Reading a minibinder interface on a DUF424 family protein

The starting design is an 89-residue minibinder that rests its third and fourth helices against its target, a DUF424 family protein.

Target sequence: MKYMMKVHEVVRYGIREVIVALCDPELVGRTLKEGEVEFFVNPRFYEGELVEEEEAKSWLERATIANFVGENSVELGIKAGLVDPENVKRIGKVAHAQTVLMLE

Starting binder: QKLKKYNLSPEFRKAIRKVMKSESEEEFIKNAKEVLKYLEDDPAAKKFTELLKALEEEKGEDYEKMLIILRELLKGFLNDYLREENANQ

Predicted complex (target, then binder):
Amino acid sequence: MKYMMKVHEVVRYGIREVIVALCDPELVGRTLKEGEVEFFVNPRFYEGELVEEEEAKSWLERATIANFVGENSVELGIKAGLVDPENVKRIGKVAHAQTVLMLE
Amino acid sequence: QKLKKYNLSPEFRKAIRKVMKSESEEEFIKNAKEVLKYLEDDPAAKKFTELLKALEEEKGEDYEKMLIILRELLKGFLNDYLREENANQ
């Protein structure tokens, strides 16, 4: 199983964030719709490297914010203990979750 | 931990939708500032306020990268509020 993973680091202006965007590869670049809400799976945020589960978990351990799109990516977030299944939301049929992690 | 479902007034809900529907950078920043006023007491939302302030101070090539980061993170955060509201009907 491969995941699309992009890591964003913001270490400026008194901010220290490590953001891991994890996405099912086939969803990158799609616009998801539900009612009047549109959610663009923006490649500039989500498109980085294809990784296996082990590497994704390694980065998730260092994340201050994790964002998951797609059933497989969200399931990995659940498996890693970062996503409560009750907090998984749907955009149409696509699973999405985001977790803000307390590092201190 | 359960998502926060408080204060889903018609005005707050409209502010969230404006962020989600924003098409331009200018429109997004305006709408983001407005929605964050409803979330001043949310510790998780504080990160987005700080990122927005950092974005406004950024004068270099990182501006677009930071804008994308803020936009996608805020959309993900706000999506939970809209979905939680629907689940309680």
């Amino acid at each position: 199983m491969k995941y699309m993973m992009k890591v964003h680091e913001v270490v400026r202006y008194g901010i220290r964030e490590v953001i891991v965007a994890l996405c099912d590869p086939e969803l990158v670049g799609r616009t998801l719709k539900e009612g009047e809400v549109e959610f663009f799976v923006n490649p500039r945020f989500y498109e980085g490297e294809l990784v296996e589960e082990e590497e994704a978990k390694s980065w998730l351990e260092r994340a201050t914010i994790a964002n998951f799109v797609g059933e497989n990516s969200v399931e990995l977030g659940i498996k890693a203990g970062l996503v409560d299944p009750e907090n998984v939301k749907r955009i149409g049929k696509v699973a999405h979750a985001q977790t803000v992690l307390m590092l201190e | 931990q359960k998502l926060k479902k408080y204060n889903l007034s018609p005005e707050f809900r409209k502010a969230i939708r404006k962020v989600m529907k924003s098409e331009s950078e200018e429109e997004f920043i305006k709408n983001a500032k407005e929605v964050l006023k409803y979330l001043e007491d949310d510790p998780a939302a504080k990160k987005f306020t700080e990122l927005l302030k950092a974005l406004e101070e950024e004068k270099g090539e990182d501006y677009e990268k930071m804008l994308i980061i803020l936009r996608e993170l805020l959309k993900g955060f706000l999506n939970d509020y809209l979905r939680e509201e629907n689940a309680n009907q």

Binder Leu73 sits among target Ile19, Phe45 and Ile65, while binder Lys47, Glu58 and Glu64 form salt bridges with target Glu17, Arg12 and Arg44, respectively. All structures and binding outcomes here are computed predictions, not measurements. Each design mutates the reference, the best binder so far, and only an improvement carries forward.

Q: What does Leu3Asn/Glu72Lys do?

A: Predicted binding is weaker. Binder position 3 has no steady contact either way. Lys72 keeps target Phe45 and adds target Phe39 and the Phe40 backbone, so the contacts do not explain the loss.

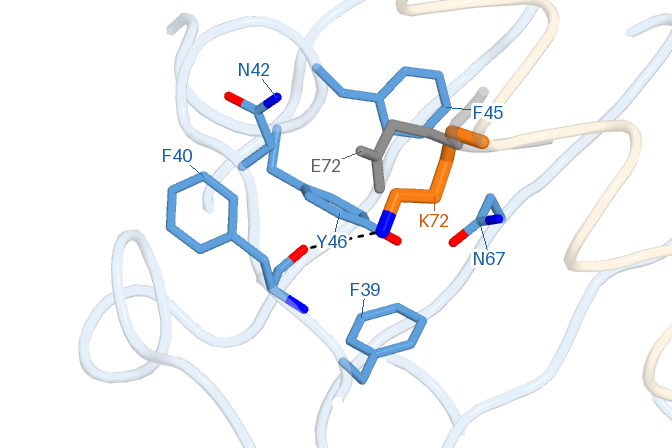
Glu72Lys near target Phe39, Phe40 and Phe45, with the old side chain gray, the new one orange and target residues blue. Here and below, any dashes link polar atoms that lie close in one sampled model; the discussion ignores those that don't recur across predictions.

Q: How does Leu51Val/Glu57Ile fare?

A: It weakens predicted binding. The shorter Val51 keeps target Ile15 but loses Val10, and Ile57 gives up target Tyr13. Binder Lys47 also loses packing, so helix 3 may fit less snugly.

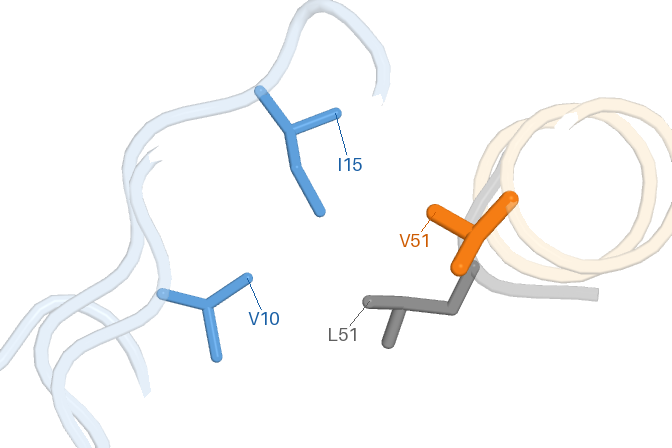
Leu51Val beside target Val10 and Ile15.

Q: What about Phe77Tyr/Asp80Tyr?

A: Predicted binding is about the same. The tyrosines replace glancing contacts with packing against target Val100 and Asn87, while binder Ile68 loses target Phe45.

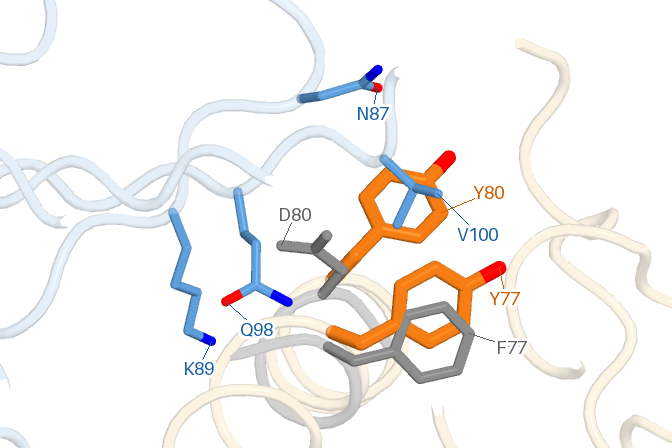
Phe77Tyr/Asp80Tyr near target Asn87, Lys89, Gln98 and Val100.

Q: What follows from Lys2Gln/Ala54Ser/Ile68Phe?

A: Little changes in predicted binding. Phe68 adds target Asn42 to its predecessor's Arg44 and Phe45 contacts, Ser54 only grazes target Tyr13, and Gln2 has no steady partner. The binder also shifts, trading contacts elsewhere.

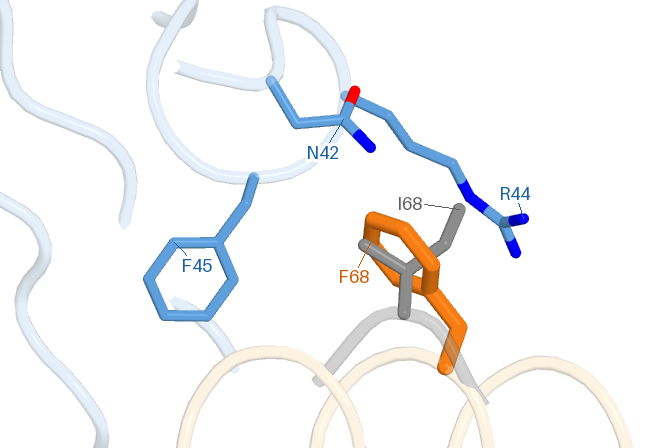
Ile68Phe beside target Asn42, Arg44 and Phe45.

Q: How does Glu50Ser/Ile68Phe/Arg83Leu compare?

A: Predicted binding is stronger, and this becomes the reference. Where Arg83 meets only target Lys89, Leu83 also reaches target Glu34, Val37 and Ile91, a partly nonpolar patch that plausibly suits leucine. Phe68 again adds target Asn42, and Ser50 eases off target Ile15. No single mutation can take the credit.

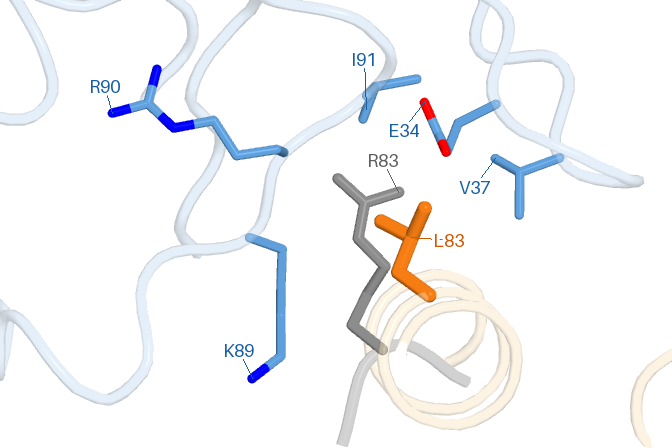
Arg83Leu among target Glu34, Val37, Lys89 and Ile91.

Q: What happens with Glu58Lys/Asp80Leu/Asn86Lys?

A: Binding is predicted to be weaker. Lys58 loses the salt bridge to target Arg12, and Leu80 cannot keep the hydrogen bond to target His96. A new bridge from Lys86 to target Glu34 apparently fails to compensate.

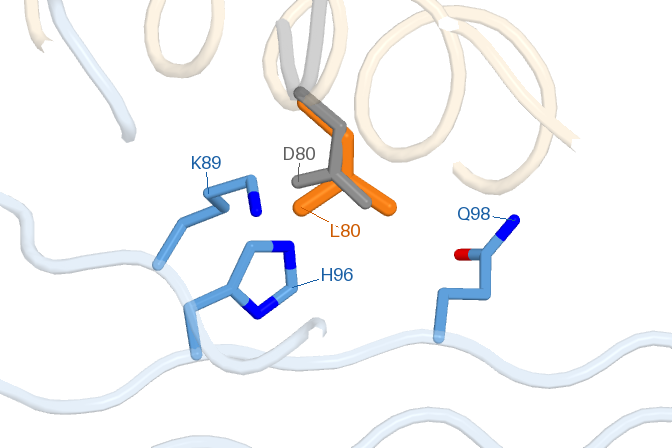
Asp80Leu near target Lys89, His96 and Gln98.

Q: And Leu73Phe/Asp80Glu?

A: Predicted binding is far weaker. Phe73 keeps target Ile65 but loses Ile19, Phe45 and the backbone hydrogen bond to Gln98, suggesting that the ring fits poorly. Glu80 trades a bond to target His96 for one to the Gln98 backbone and may share responsibility.

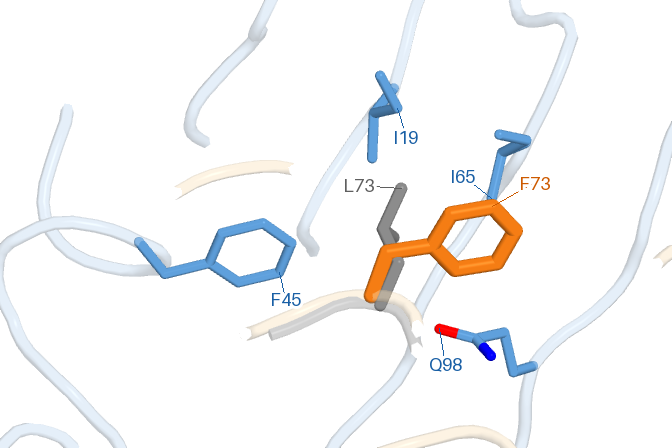
Leu73Phe among target Ile19, Phe45, Ile65 and Gln98.

Q: What does Glu57Gln/Asn79Arg/Asn86Tyr do?

A: It leaves predicted binding roughly level. Gln57 preserves the contacts with target Tyr13, Arg79 adds target Phe39 alongside Val37, and binder position 86 stays at the fringe.

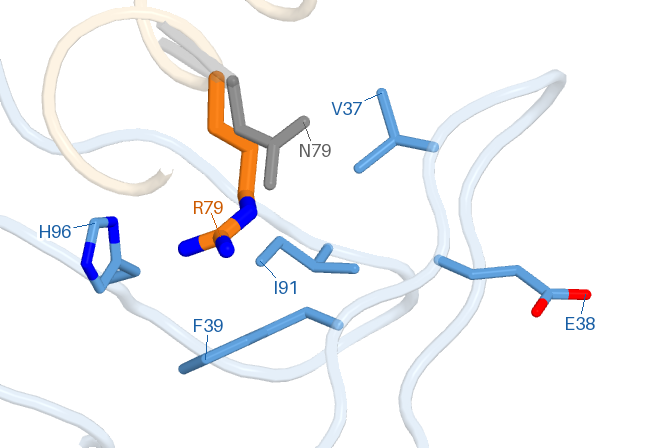
Asn79Arg near target Val37 and Phe39.

Q: How does Arg17Asn/Leu83Ala fare?

A: Weaker binding is predicted. Asn17 loses the salt bridge to target Glu36, and the small Ala83 retains only target Lys89. This fits a need for nonpolar bulk at binder position 83, though either loss could matter.

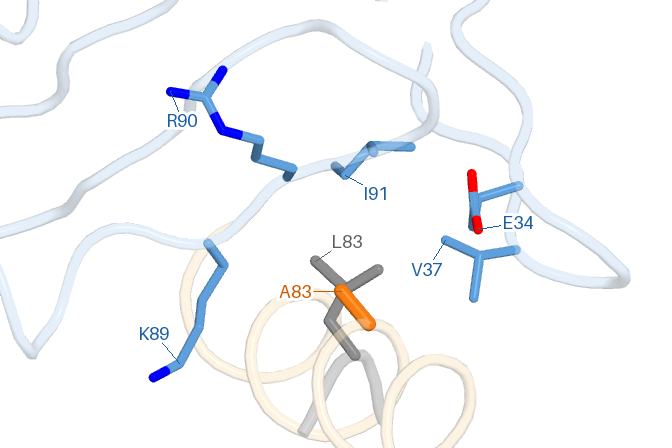
Leu83Ala near target Glu34, Val37, Lys89 and Ile91.

Q: What comes of Glu57Gly/Glu58Asp?

A: Predicted binding hardly moves. Gly57 lets go of target Tyr13, while Asp58 holds that tyrosine but loses the bridge to target Arg12. That bridge therefore seems dispensable, and its loss alone may not explain the earlier Glu58Lys design.

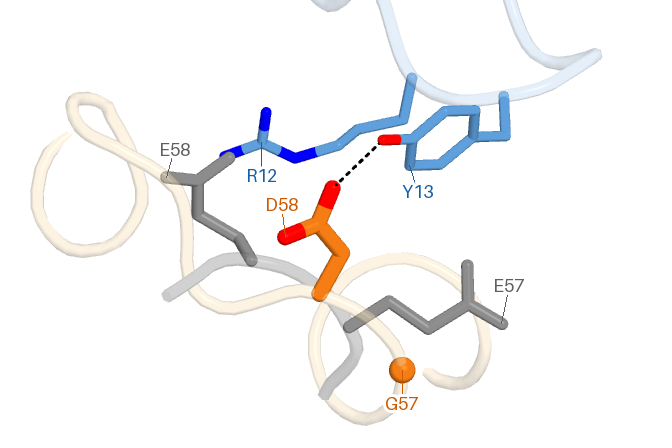
Glu57Gly/Glu58Asp beside target Arg12 and Tyr13.

Q: What about Ala54Ser/Gly76Ser?

A: It strengthens predicted binding and becomes the reference. Both positions go from marginal contact to hydrogen bonding, Ser54 with target Arg12 and Ser76 with target Asn67. The backbones of binder Glu58 and Lys59 also engage that arginine as the Glu58 salt bridge goes. Small hydroxyl groups may suit these close quarters, although Ala54Ser also appears in an earlier neutral design and neither serine is tested alone.

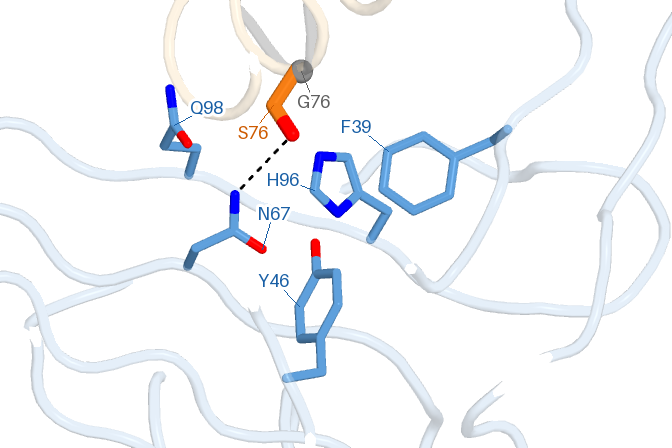
Gly76Ser near target Phe39, Asn67, His96 and Gln98.

Q: How does Phe77Tyr/Asn79Thr/Leu82Met compare?

A: Predicted binding is similar. Binder position 77 still only brushes target Gln98, Thr79 exchanges target Val37 for Phe39, and Met82 keeps target Glu36 but drops Val37. These positions appear tolerant.

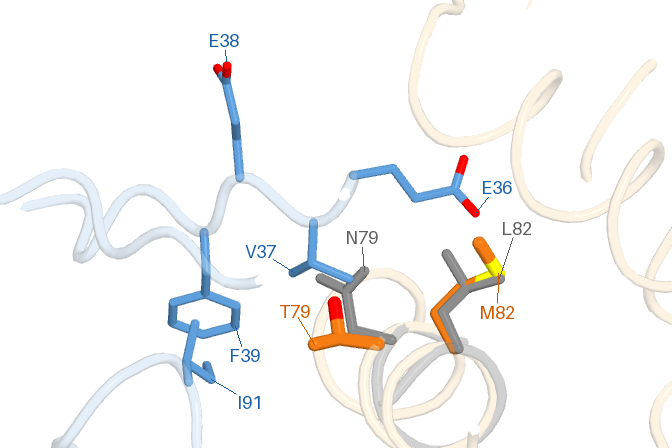
Asn79Thr/Leu82Met near target Glu36, Val37 and Phe39.

Q: What happens with Leu55Glu/Glu72Lys?

A: Predicted binding weakens. Glu55 loses leucine's packing against target Arg12, and neighboring hydrogen bonds to that arginine go too. Lys72 keeps target Phe45 and adds Asn42, yet both designs containing it fall behind, hinting that the charge reversal is unfavorable.

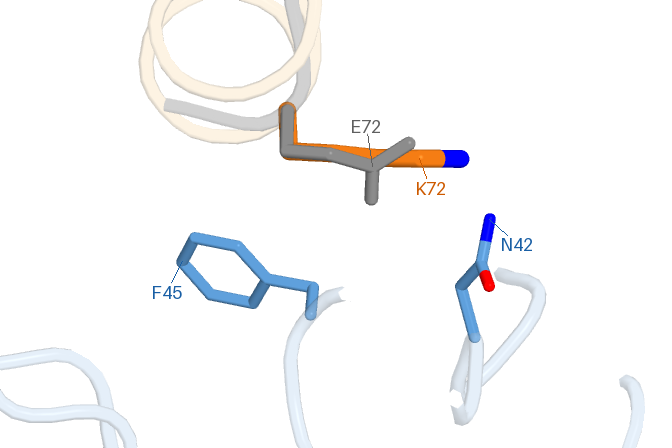
Glu72Lys beside target Asn42 and Phe45.

Q: And Arg17Lys/Leu55Phe/Asp62Glu?

A: Predicted binding holds about steady. Lys17 preserves the positive charge and the bridge to target Glu36. Phe55 reaches target Val10 as well as Arg12, while Glu62 loses the bridge to that arginine, so gains and losses may cancel.

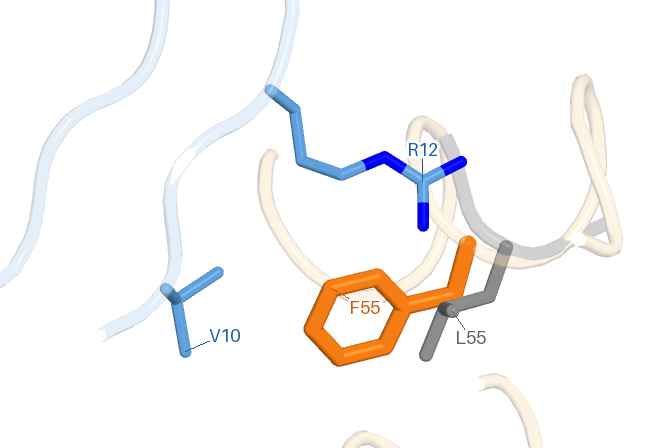
Leu55Phe beside target Val10 and Arg12.

Q: What does Arg17Ile/Leu73Thr do?

A: There is little difference in predicted binding. Thr73 loses target Ile19 but keeps Phe45, Ile65 and the backbone bond to Gln98. Ile17 gives up the bridge to target Glu36, which points toward Leu83Ala as the likelier cost in the Arg17Asn/Leu83Ala design.

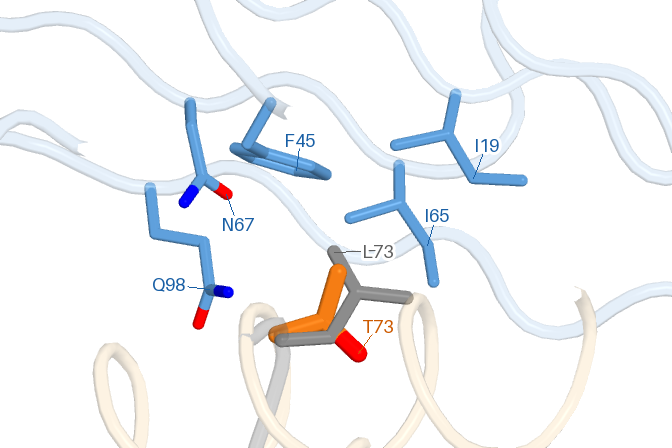
Leu73Thr among target Ile19, Phe45, Ile65 and Gln98.

Q: What follows from Lys47Glu/Ser50Asn/Leu83Thr?

A: Much weaker binding is predicted. Glu47 gains a bridge to target Arg12 but puts a negative charge beside target Glu17, lysine's former partner. Thr83 retains only target Val37, and Asn50 remains marginal. Repulsion and lost packing may add up.

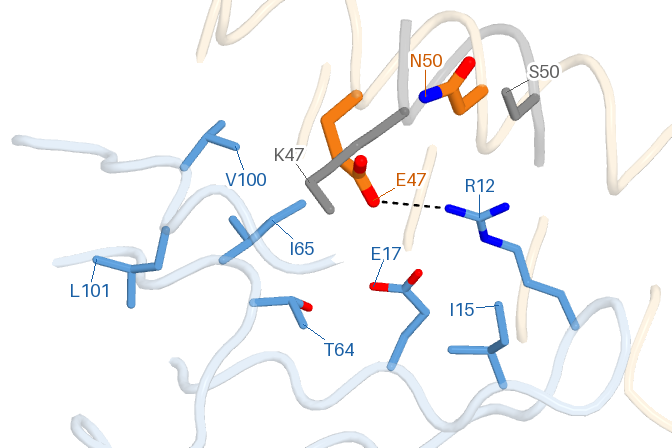
Lys47Glu/Ser50Asn near target Arg12, Ile15, Glu17 and Val100.

Q: How does Leu55Phe/Leu73Gln fare?

A: Its predicted binding is weaker. Phe55 again adds target Val10, while Gln73 hydrogen-bonds to target Asn67 and Gln98 but loses Phe45. Since Leu55Phe also occurs in a neutral design, a polar amide in a largely nonpolar pocket is the likelier cause.

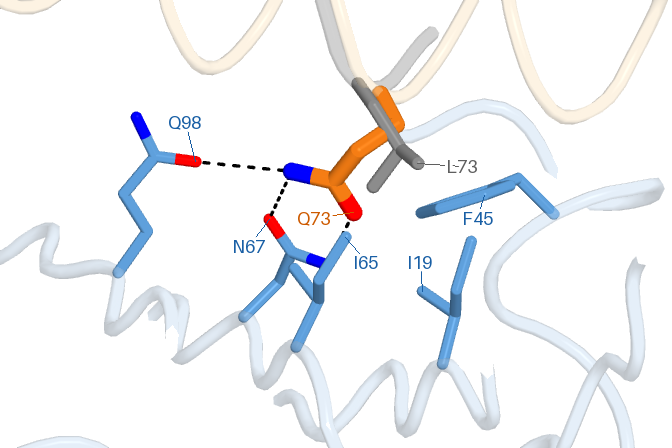
Leu73Gln among target Ile19, Phe45, Ile65, Asn67 and Gln98.

Q: What about Lys47Glu/Glu58Trp?

A: Predicted binding comes out weaker. Glu47 again bridges to target Arg12 while facing the like charge of target Glu17. Trp58 loses the backbone bond to that arginine and only skims target Val11. Repulsion is a recurring suspect, though it is not isolated.

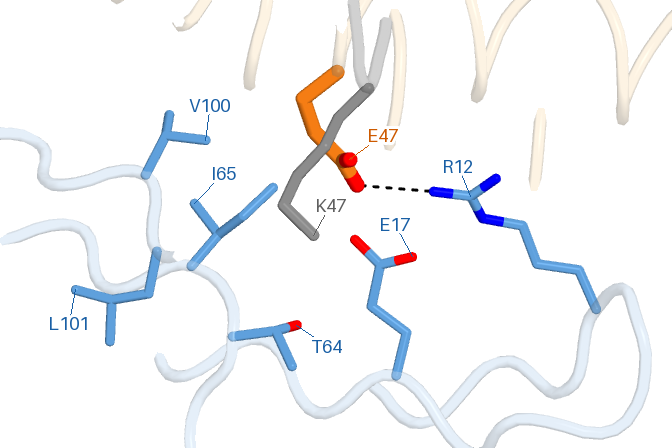
Lys47Glu near target Arg12, Glu17, Ile65 and Val100.

The best design overall carries Glu50Ser/Ala54Ser/Ile68Phe/Gly76Ser/Arg83Leu. Its predicted binding is far stronger than that of the starting design, and its interface is modeled with confidence.

Final binder: QKLKKYNLSPEFRKAIRKVMKSESEEEFIKNAKEVLKYLEDDPAAKKFTSLLKSLEEEKGEDYEKMLFILRELLKSFLNDYLLEENANQ

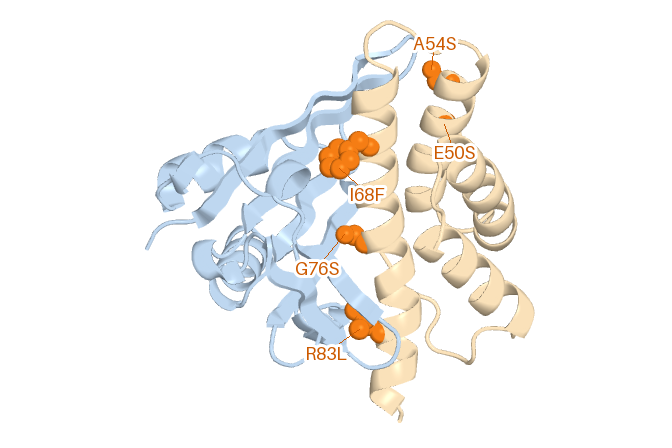
The final complex, with the target pale blue, the binder pale orange and side chains that differ from the start as orange spheres.

The predictions favor a binder whose fourth helix supplies nonpolar packing: Leu73 against target Ile19, Phe45 and Ile65, and Leu83 against target Val37 and Ile91. Threonine is tolerated at binder position 73, perhaps because it keeps target Phe45. Binder Phe68 broadens contact around target Arg44, though its own benefit is unproven.

Around that core, they favor small hydrogen-bonding side chains at binder positions 54 and 76, facing target Arg12 and Asn67, and a positive residue at 47, facing target Glu17. Binder positions 57, 77 and 79 look more forgiving. With the caution that every mutation is tested alongside others, the predictions argue against reversing the charge at binder position 47 or 72, placing phenylalanine or glutamine at 73, and shrinking the leucine at 83.